Reshaping a minibinder for uracil phosphoribosyltransferase

The target is bacterial uracil phosphoribosyltransferase, an enzyme that salvages uracil for making nucleotides. The binding site spans its N-terminal segment, an alanine-rich helix and neighbouring strands and loops. Every structure and every verdict on binding here comes from computation, not from experiment.

Target sequence: MVPQLHVVDHALLAHRLASLRDAATPSARFRRLLAEIGALLTMEATRGLPTVTARVTTPLTEMDHRMLAAPEPVLVAVLRAGLGLMEGGMQVLPEAPVGHVGLVRDEHTLKPSQYMLRMPPEVKTRGAILFDPMLATGGSAIAAVQRVKEAGAPHLRFVCVVAAPEGVAKLAAAHPDVPIFTAALDEKLDHRGFIVPGLGDAGDRCFGTE

Starting minibinder, 78 residues: RDYRNVSAALEEPSQDGDIITVTADFYRELPDGNELILLRWILRVTLTPDQVDNPQPANLDWDSAEIEGVDVLVEVRR

Folding the sequences together gives this model.
């Protein structure tokens, strides 16, 4: 089987995730942890980026060195919670342009509806990495991926912190070309659609709107 | 459950009339290169008449999909 989900197994990621999950973790620390986790996940999500050999002149000599073959992919936050995770992505990919997608639940259909899309034109050549801490039912992720594809992204990766099997299955079915990276695959969704064991509402915890 | 070292992949979708069935396998790679499927999620989506001949996965109604999650402990050859 060709994997579409990658659960990143690293001691430092697991250590930080424990604190992120902890209900007592205050909002400011939650936000810092979210950015740190975003950096670790972005490193893993970019492991396969192509490289070329280039000449580098050090203060002492010239040498051959590996460098990225192409410009860094665009970083896209799914608002609101994706902002904190993408902050870590920007630390790892400091030259990447940034985009945003905002979704709300349509009050009549109960399906995601876009209220904001702001994409750099470079997405059409660089592709994108999408950031959303929670992959729960999959509806928001499917819609966000679709909107970024419609903006012209030729390839995408999806980065989250915790994912439920339902959301993974739905996102992979709708967008089989989009690999999913997460720090944890959690047990299930509860009857309200919350990830269990989870970490609560990432947006509220990140920004103090509980 | 501990889902460390778990991956997921889709089996090839199948279509029977106006129903598309998609199977997502959650698996662990074994030392011998075989795969142990731990969990299988089966999604069934009903197509509208205009979708039947050329379904576009991203346009299907995944929110309304019938879902069956099955705990599976099956070793499969990779």
């Amino acid at each position: 089987m060709v994997p579409q989900l990658h659960v990143v197994d690293h001691a430092l990621l697991a250590h930080r995730l424990a604190s992120l999950r902890d209900a007592a973790t205050p909002s400011a620390r939650f936000r810092r942890l979210l950015a740190e986790i975003g950096a670790l996940l972005t490193m893993e999500a970019t492991r396969g980026l192509p490289t070329v050999t280039a000449r580098v002149t050090t203060p002492l000599t010239e040498m051959d060195h590996r460098m990225l073959a192409a410009p860094e992919p665009v970083l896209v936050a799914v608002l609101r919670a994706g902002l904190g995770l993408m902050e870590g992505g920007m630390q790892v990919l400091p030259e990447a342009p940034v985009g945003h997608v905002g979704l709300v639940r349509d009050e009549h259909t109960l399906k995601p509806s876009q209220y904001m899309l702001r994409m750099p034109p470079e997405v059409k050549t660089r592709g994108a990495i999408l950031f959303d801490p929670m992959l729960a039912t999959g509806g928001s992720a499917i819609a966000a991926v679709q909107r970024v594809k419609e903006a012209g992204a030729p390839h995408l990766r999806f980065v989250c912190v915790v994912a439920a099997p339902e959301g993974v299955a739905k996102l992979a079915a709708a967008h089989p070309d989009v690999p999913i990276f997460t720090a944890a695959l959690d047990e299930k969704l509860d009857h309200r659609g919350f990830i269990v064991p989870g970490l609560g509402d990432a947006g509220d915890r990140c920004f103090g709107t509980e | 459950r501990d889902y460390r070292n778990v991956s997921a992949a889709l089996e090839e979708p199948s279509q029977d009339g106006d129903i598309i069935t998609v199977t997502a396998d959650f698996y662990r790679e074994l030392p011998d290169g075989n795969e142990l499927i731990l969990l299988r999620w089966i999604l069934r989506v009903t197509l509208t008449p205009d979708q039947v001949d050329n379904p576009q996965p991203a346009n299907l109604d995944w929110d309304s999909a019938e879902i069956e999650g099955v705990d599976v402990l099956v070793e499969v050859r990779r």

At the start, the binder's Ala8 forms backbone hydrogen bonds with target Gln4 and Leu5. Binder side chains including Leu10, Val22, Ala24, Phe26, Trp41, Leu43 and Trp62 cover the target helix that runs from Pro165 to Ala174. Each variant is built from, and compared with, the best design so far, called the incumbent.

L10K/Y27H is a poorer predicted binder than the start. The binder's Leu10, on strand 1, lies against target Gln4, Ala172 and Ala173, while its Tyr27, on strand 3, meets target Met1. A lysine charge may be unwelcome beside the alanines, but the model cannot place this variant reliably, and either change could be responsible.

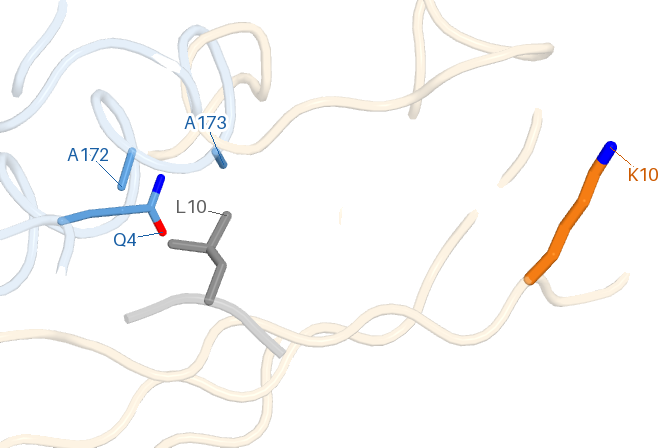
L10K overlaid on the earlier pose, with the old side chain gray, the new one orange, and target Gln4, Ala172 and Ala173 blue. Only one of the repeated predictions is pictured each time, with dashes for its possible hydrogen bonds; the text goes by what most predictions agree on, which may be fewer bonds.

A9E/V22A ranks worse. It puts a charge on strand 1, where Ala9 touches target Met1, and shortens the strand 3 valine that reaches target Ala173. Both changes could weaken nonpolar packing, though there is no dependable pose to check.

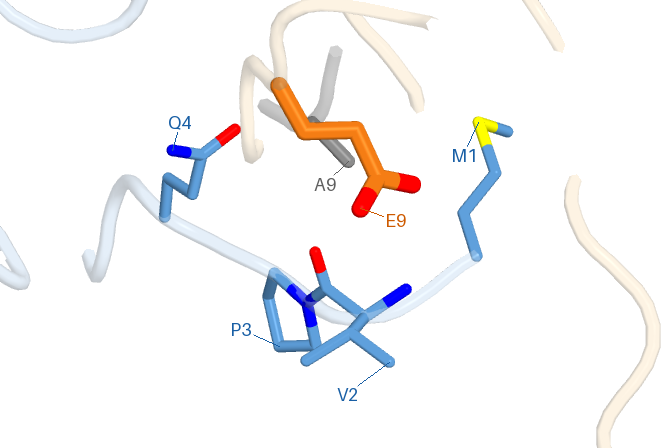
A9E overlaid on the earlier pose, beside target Met1, Val2, Pro3 and Gln4.

A24Y/P57M is inferior by the score. Ala24, on binder strand 3, faces target Ala169, and the loop residue Pro57 rests on target Ala174. Tyrosine may crowd the helix, or losing proline may loosen the loop; the variant's placement is too uncertain to say.

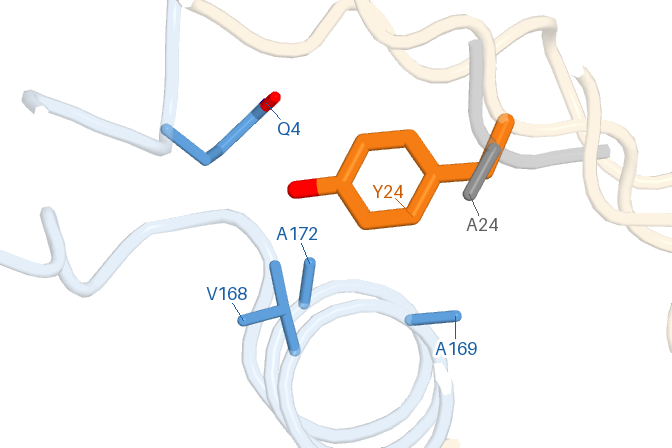
A24Y with target Gln4, Val168, Ala169 and Ala172.

L43S is predicted to be harmful. From binder strand 4, leucine covers target Ala169 and Lys170. Serine is small and polar, probably a poor partner for an alanine methyl group and the hydrocarbon stem of a lysine, and the model no longer settles on a pose.

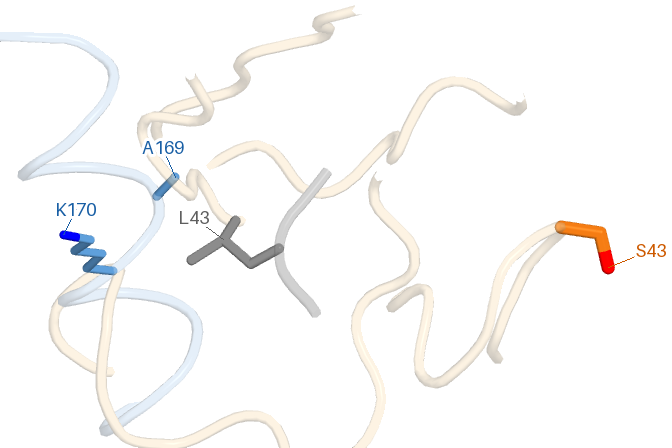
L43S overlaid on the earlier pose, beside target Ala169 and Lys170.

With W62Y, the design is far less likely to bind, by the model. The tryptophan extends from a binder loop to target Ile142, Ala173 and Ala174, bridging two helices. Tyrosine yields no trustworthy pose, suggesting that this patch needs the breadth of an indole ring.

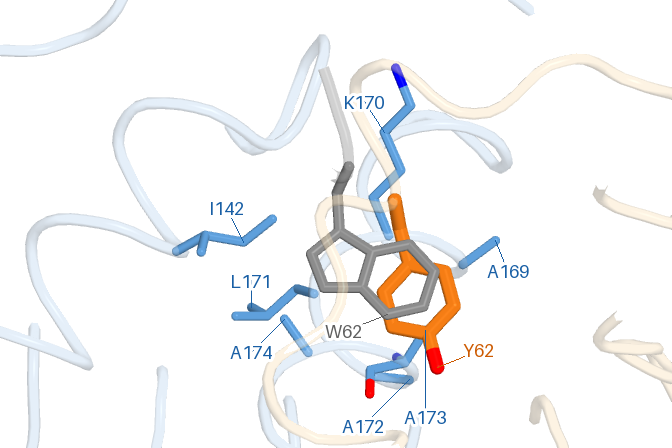
W62Y overlaid on the earlier pose, with target Ile142 and Ala169 through Ala174.

Y3F ranks about the same, so the start remains the incumbent. Either ring in this binder loop leans on target Leu185, and the hydroxyl appears dispensable. Binder Val22 loses touch with target Ala173 at no evident net cost.

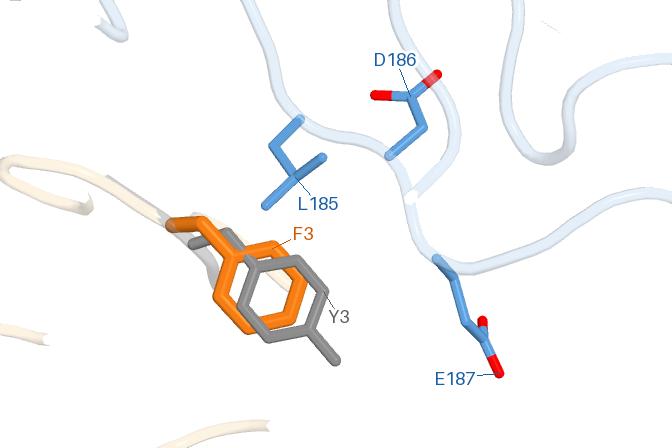
Y3F with target Leu185, Asp186 and Glu187.

V22Y is a far better predicted binder and becomes the incumbent. Like valine, tyrosine contacts target Ala173, but its flat ring may cover that small side chain more fully. The binder's Trp62 also gains packing and a backbone hydrogen bond with target Lys170. These gains apparently outweigh the loss of hydrogen bonds from binder Ala8 to target Leu5 and from binder Leu10 to target Gln4.

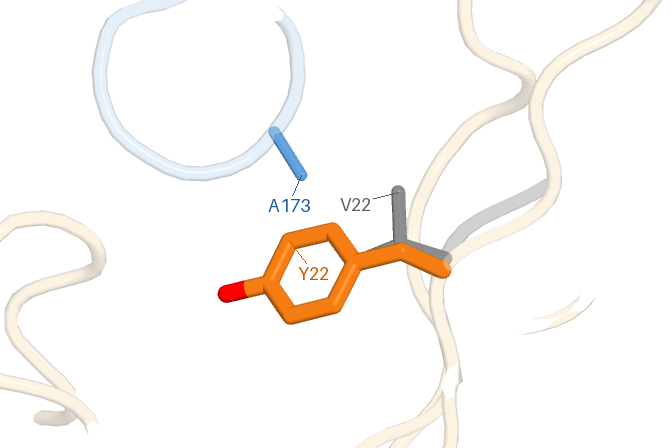
V22Y with target Ala173.

A9L, made on this new incumbent, ranks far worse. Leucine still touches target Met1, but binder Tyr27 no longer does, binder Leu10 leaves target Ala172, and the new hydrogen bond from binder Trp62 disappears. Extra bulk seems to disturb the surrounding fit, despite added backbone hydrogen bonds with target Gln4 and Val7.

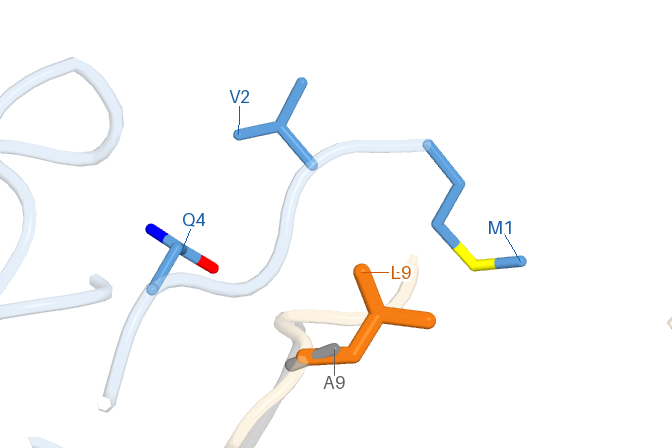
A9L with target Met1, Val2 and Gln4.

V6K/S64M, a pair of loop changes, is far inferior by the score. Val6 only grazes target Val7 and Leu185, whereas lysine settles against Val7. Binder position 64 has no lasting contact either way. Elsewhere, binder Leu10 loses target Ala172, and binder Ile67 trades target Glu166 for Lys170. These modest shifts do not readily explain so large a drop.

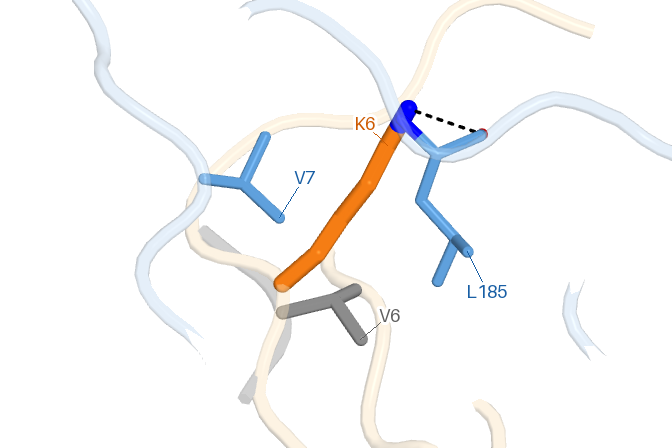
V6K with target Val7 and Leu185.

Y27L makes a poorer predicted binder. Tyrosine reaches target Met1, but leucine finds no consistent partner, and binder Ala9 loses Met1 too. The shorter side chain probably does less to hold the target's N-terminus against the binder's sheet.

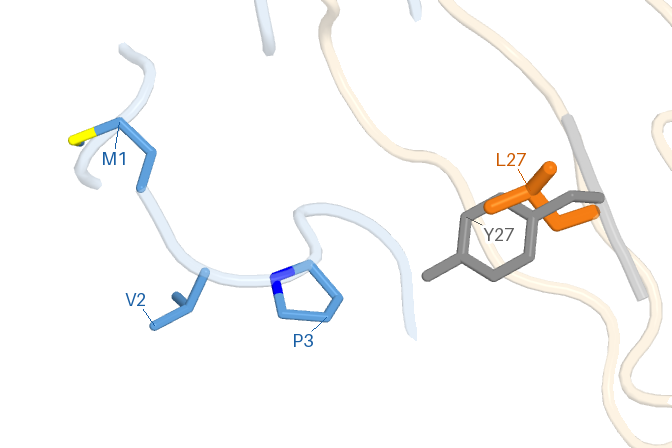
Y27L with target Met1, Val2 and Pro3.

V6F/L10M is predicted to be very harmful. Phenylalanine turns the loop's glancing contact into packing with target Leu5 and Val7, while methionine keeps leucine's partners, target Ala172 and Ala173, and adds Pro3. The contacts do not account for the result: touching more of the target need not mean fitting it better.

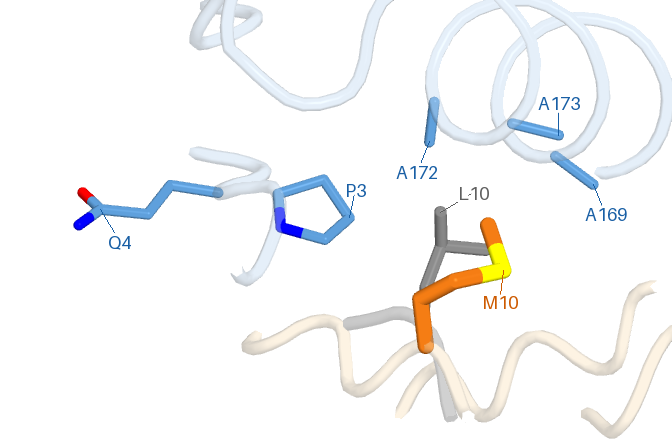
L10M with target Pro3, Gln4, Ala169, Ala172 and Ala173.

Y22I/A24G ranks far worse. Isoleucine still meets target Ala173, but glycine lacks the methyl group that rested on target Ala169. The binder shifts, and its Ala8 and Ala9 let go of target Gln4, Leu5 and Met1. Trimming strand 3 may unseat the sheet, though the two changes cannot be judged separately.

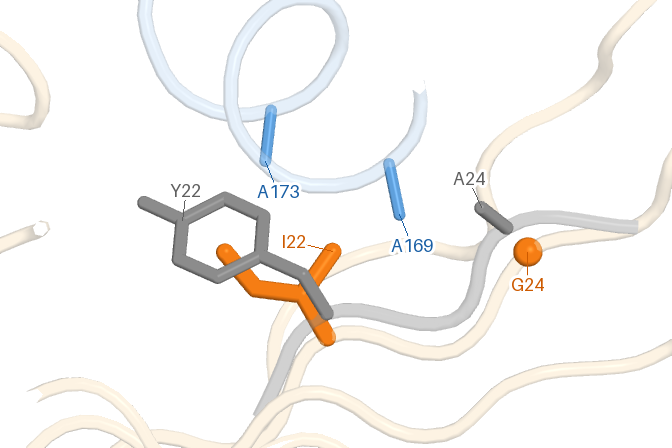
Y22I/A24G with target Ala169 and Ala173.

By the model, L10Y is far less likely to bind. Leucine sits against target Ala172 and Ala173, whereas tyrosine contacts target Pro3 instead. Binder Ala24 also loses target Ala169, and binder Ala9 and Tyr27 lose target Met1. The ring may be too large for the space beside the helix.

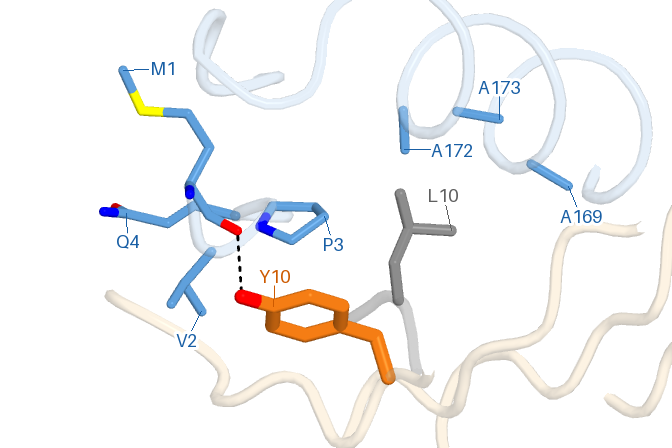
L10Y with target Met1 through Gln4, Ala169, Ala172 and Ala173.

W41Y is superior by the score and joins V22Y in the incumbent. On strand 4, tyrosine keeps tryptophan's partners, target Pro165 and Glu166. Binder Ile67 moves from target Glu166 to Lys170, and binder Tyr27 loses target Met1. A smaller ring with a hydroxyl may suit this partly polar end of the helix, although the contacts give no clear reason.

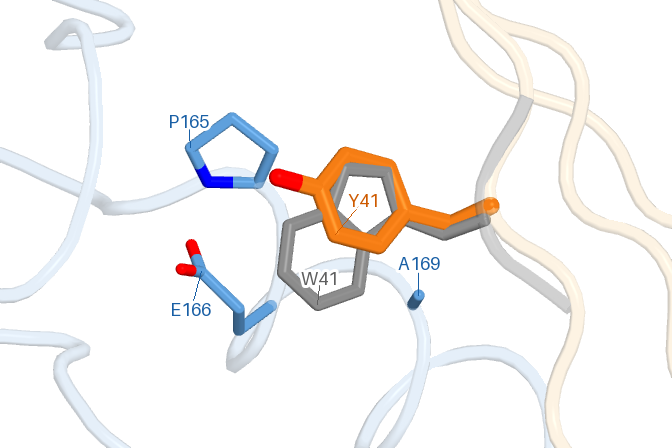
W41Y with target Pro165, Glu166 and Ala169.

L43T is predicted to be harmless but brings no gain, so leucine stays. Threonine only brushes target Ala169 and Lys170, and binder Ala58 loses its backbone hydrogen bond to target Ala174. New binder contacts with target Met1 and Asp186 may compensate. The contrast with L43S could reflect threonine's extra methyl group or the two tyrosines adopted since.

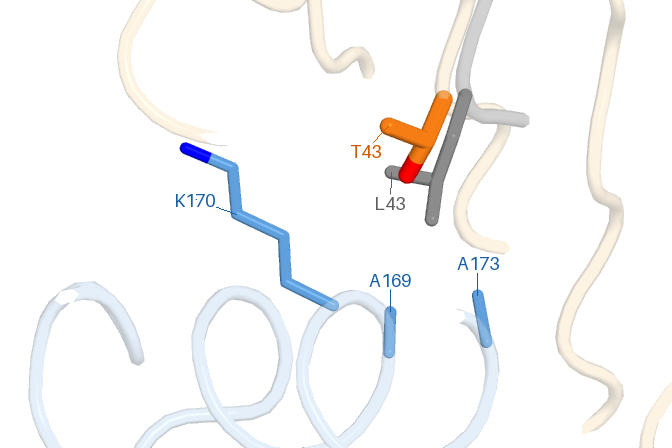
L43T with target Ala169, Lys170 and Ala173.

F26D/D63E gives a far poorer predicted binder, with no reliable pose. Phe26, on binder strand 3, occupies a hydrophobic patch of target Leu5, Pro165, Val168 and Leu185. The binder's loop residue Asp63 merely skims target Leu110, Lys111, Pro112 and Gly139. Swapping a well-packed ring for a charge is the likelier cause, though neither change is tested alone.

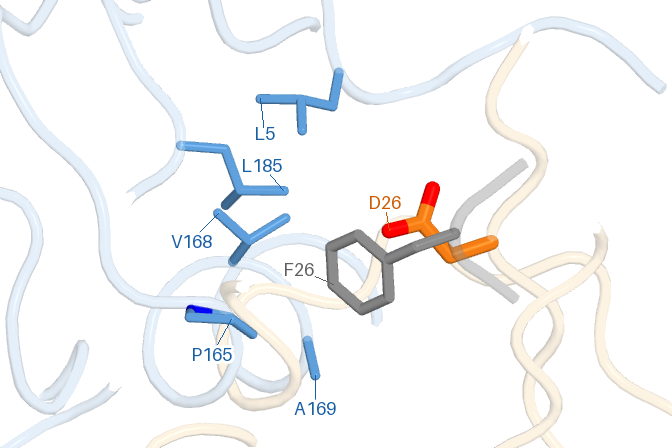
F26D overlaid on the earlier pose, with target Leu5, Pro165, Val168, Ala169 and Leu185.

E35Y/L39F, both on strand 4, ranks better and is carried forward. Glutamate has no stable target partner, but tyrosine reaches target Met1, as binder Tyr27 and Ile37 now do too. Phenylalanine replaces leucine against target Pro165, and aromatic rings often stack well on proline. Either change or both may supply the gain, which comes despite a lost hydrogen bond between binder Asn5 and target Asp9.

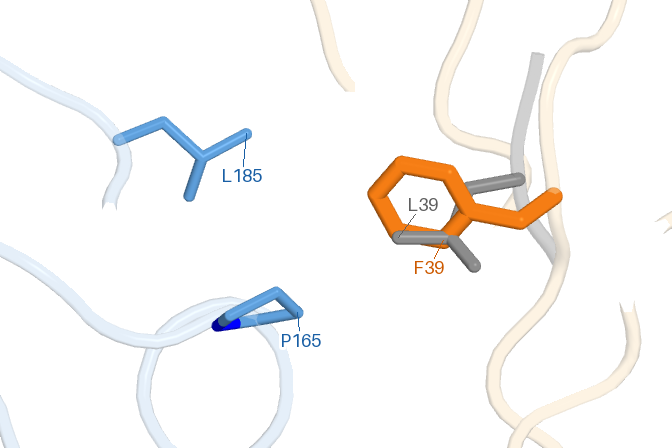
L39F with target Pro165 and Leu185.

The best design overall is V22Y/E35Y/L39F/W41Y, a far better predicted binder than the start, with a confidently modelled interface.

Final sequence: RDYRNVSAALEEPSQDGDIITYTADFYRELPDGNYLILFRYILRVTLTPDQVDNPQPANLDWDSAEIEGVDVLVEVRR

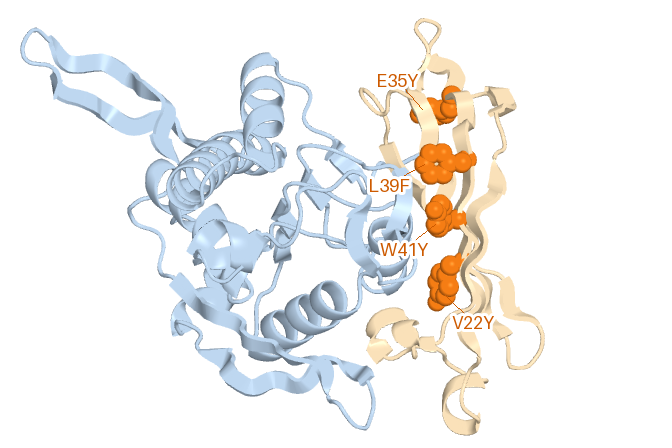
The final complex, with the target pale blue, the binder pale orange and the side chains that differ from the start as orange spheres.

For this target, the predictions favor aromatic side chains spread along the alanine-rich helix. At one end, that means binder Tyr22 on target Ala173 and binder Trp62 across target Ile142, Ala173 and Ala174. At the other, binder Phe26, Phe39 and Tyr41 gather around target Pro165. Between them, the model prefers to keep binder Leu10 and the small Ala24. The binder's Ala9, Tyr27, Tyr35 and Ile37 surround target Met1. The evidence for binder positions 24, 26, 35 and 39 comes only from paired changes. Backbone hydrogen bonds from binder Ala8 and Ala58, and a salt bridge from binder Asp61 to target Lys111, round out the modelled interface but are not directly tested.

On the binder, the predictions tolerate phenylalanine at position 3 and threonine at 43. They argue against leucine at 9 or 27, tyrosine at 10 or 62, serine at 43 and, less certainly, larger residues at 6 or charges facing the nonpolar patches. Size has to be matched to each position, since the same tyrosine is predicted to be helpful at 22 and 41 and very harmful at 10 and 62.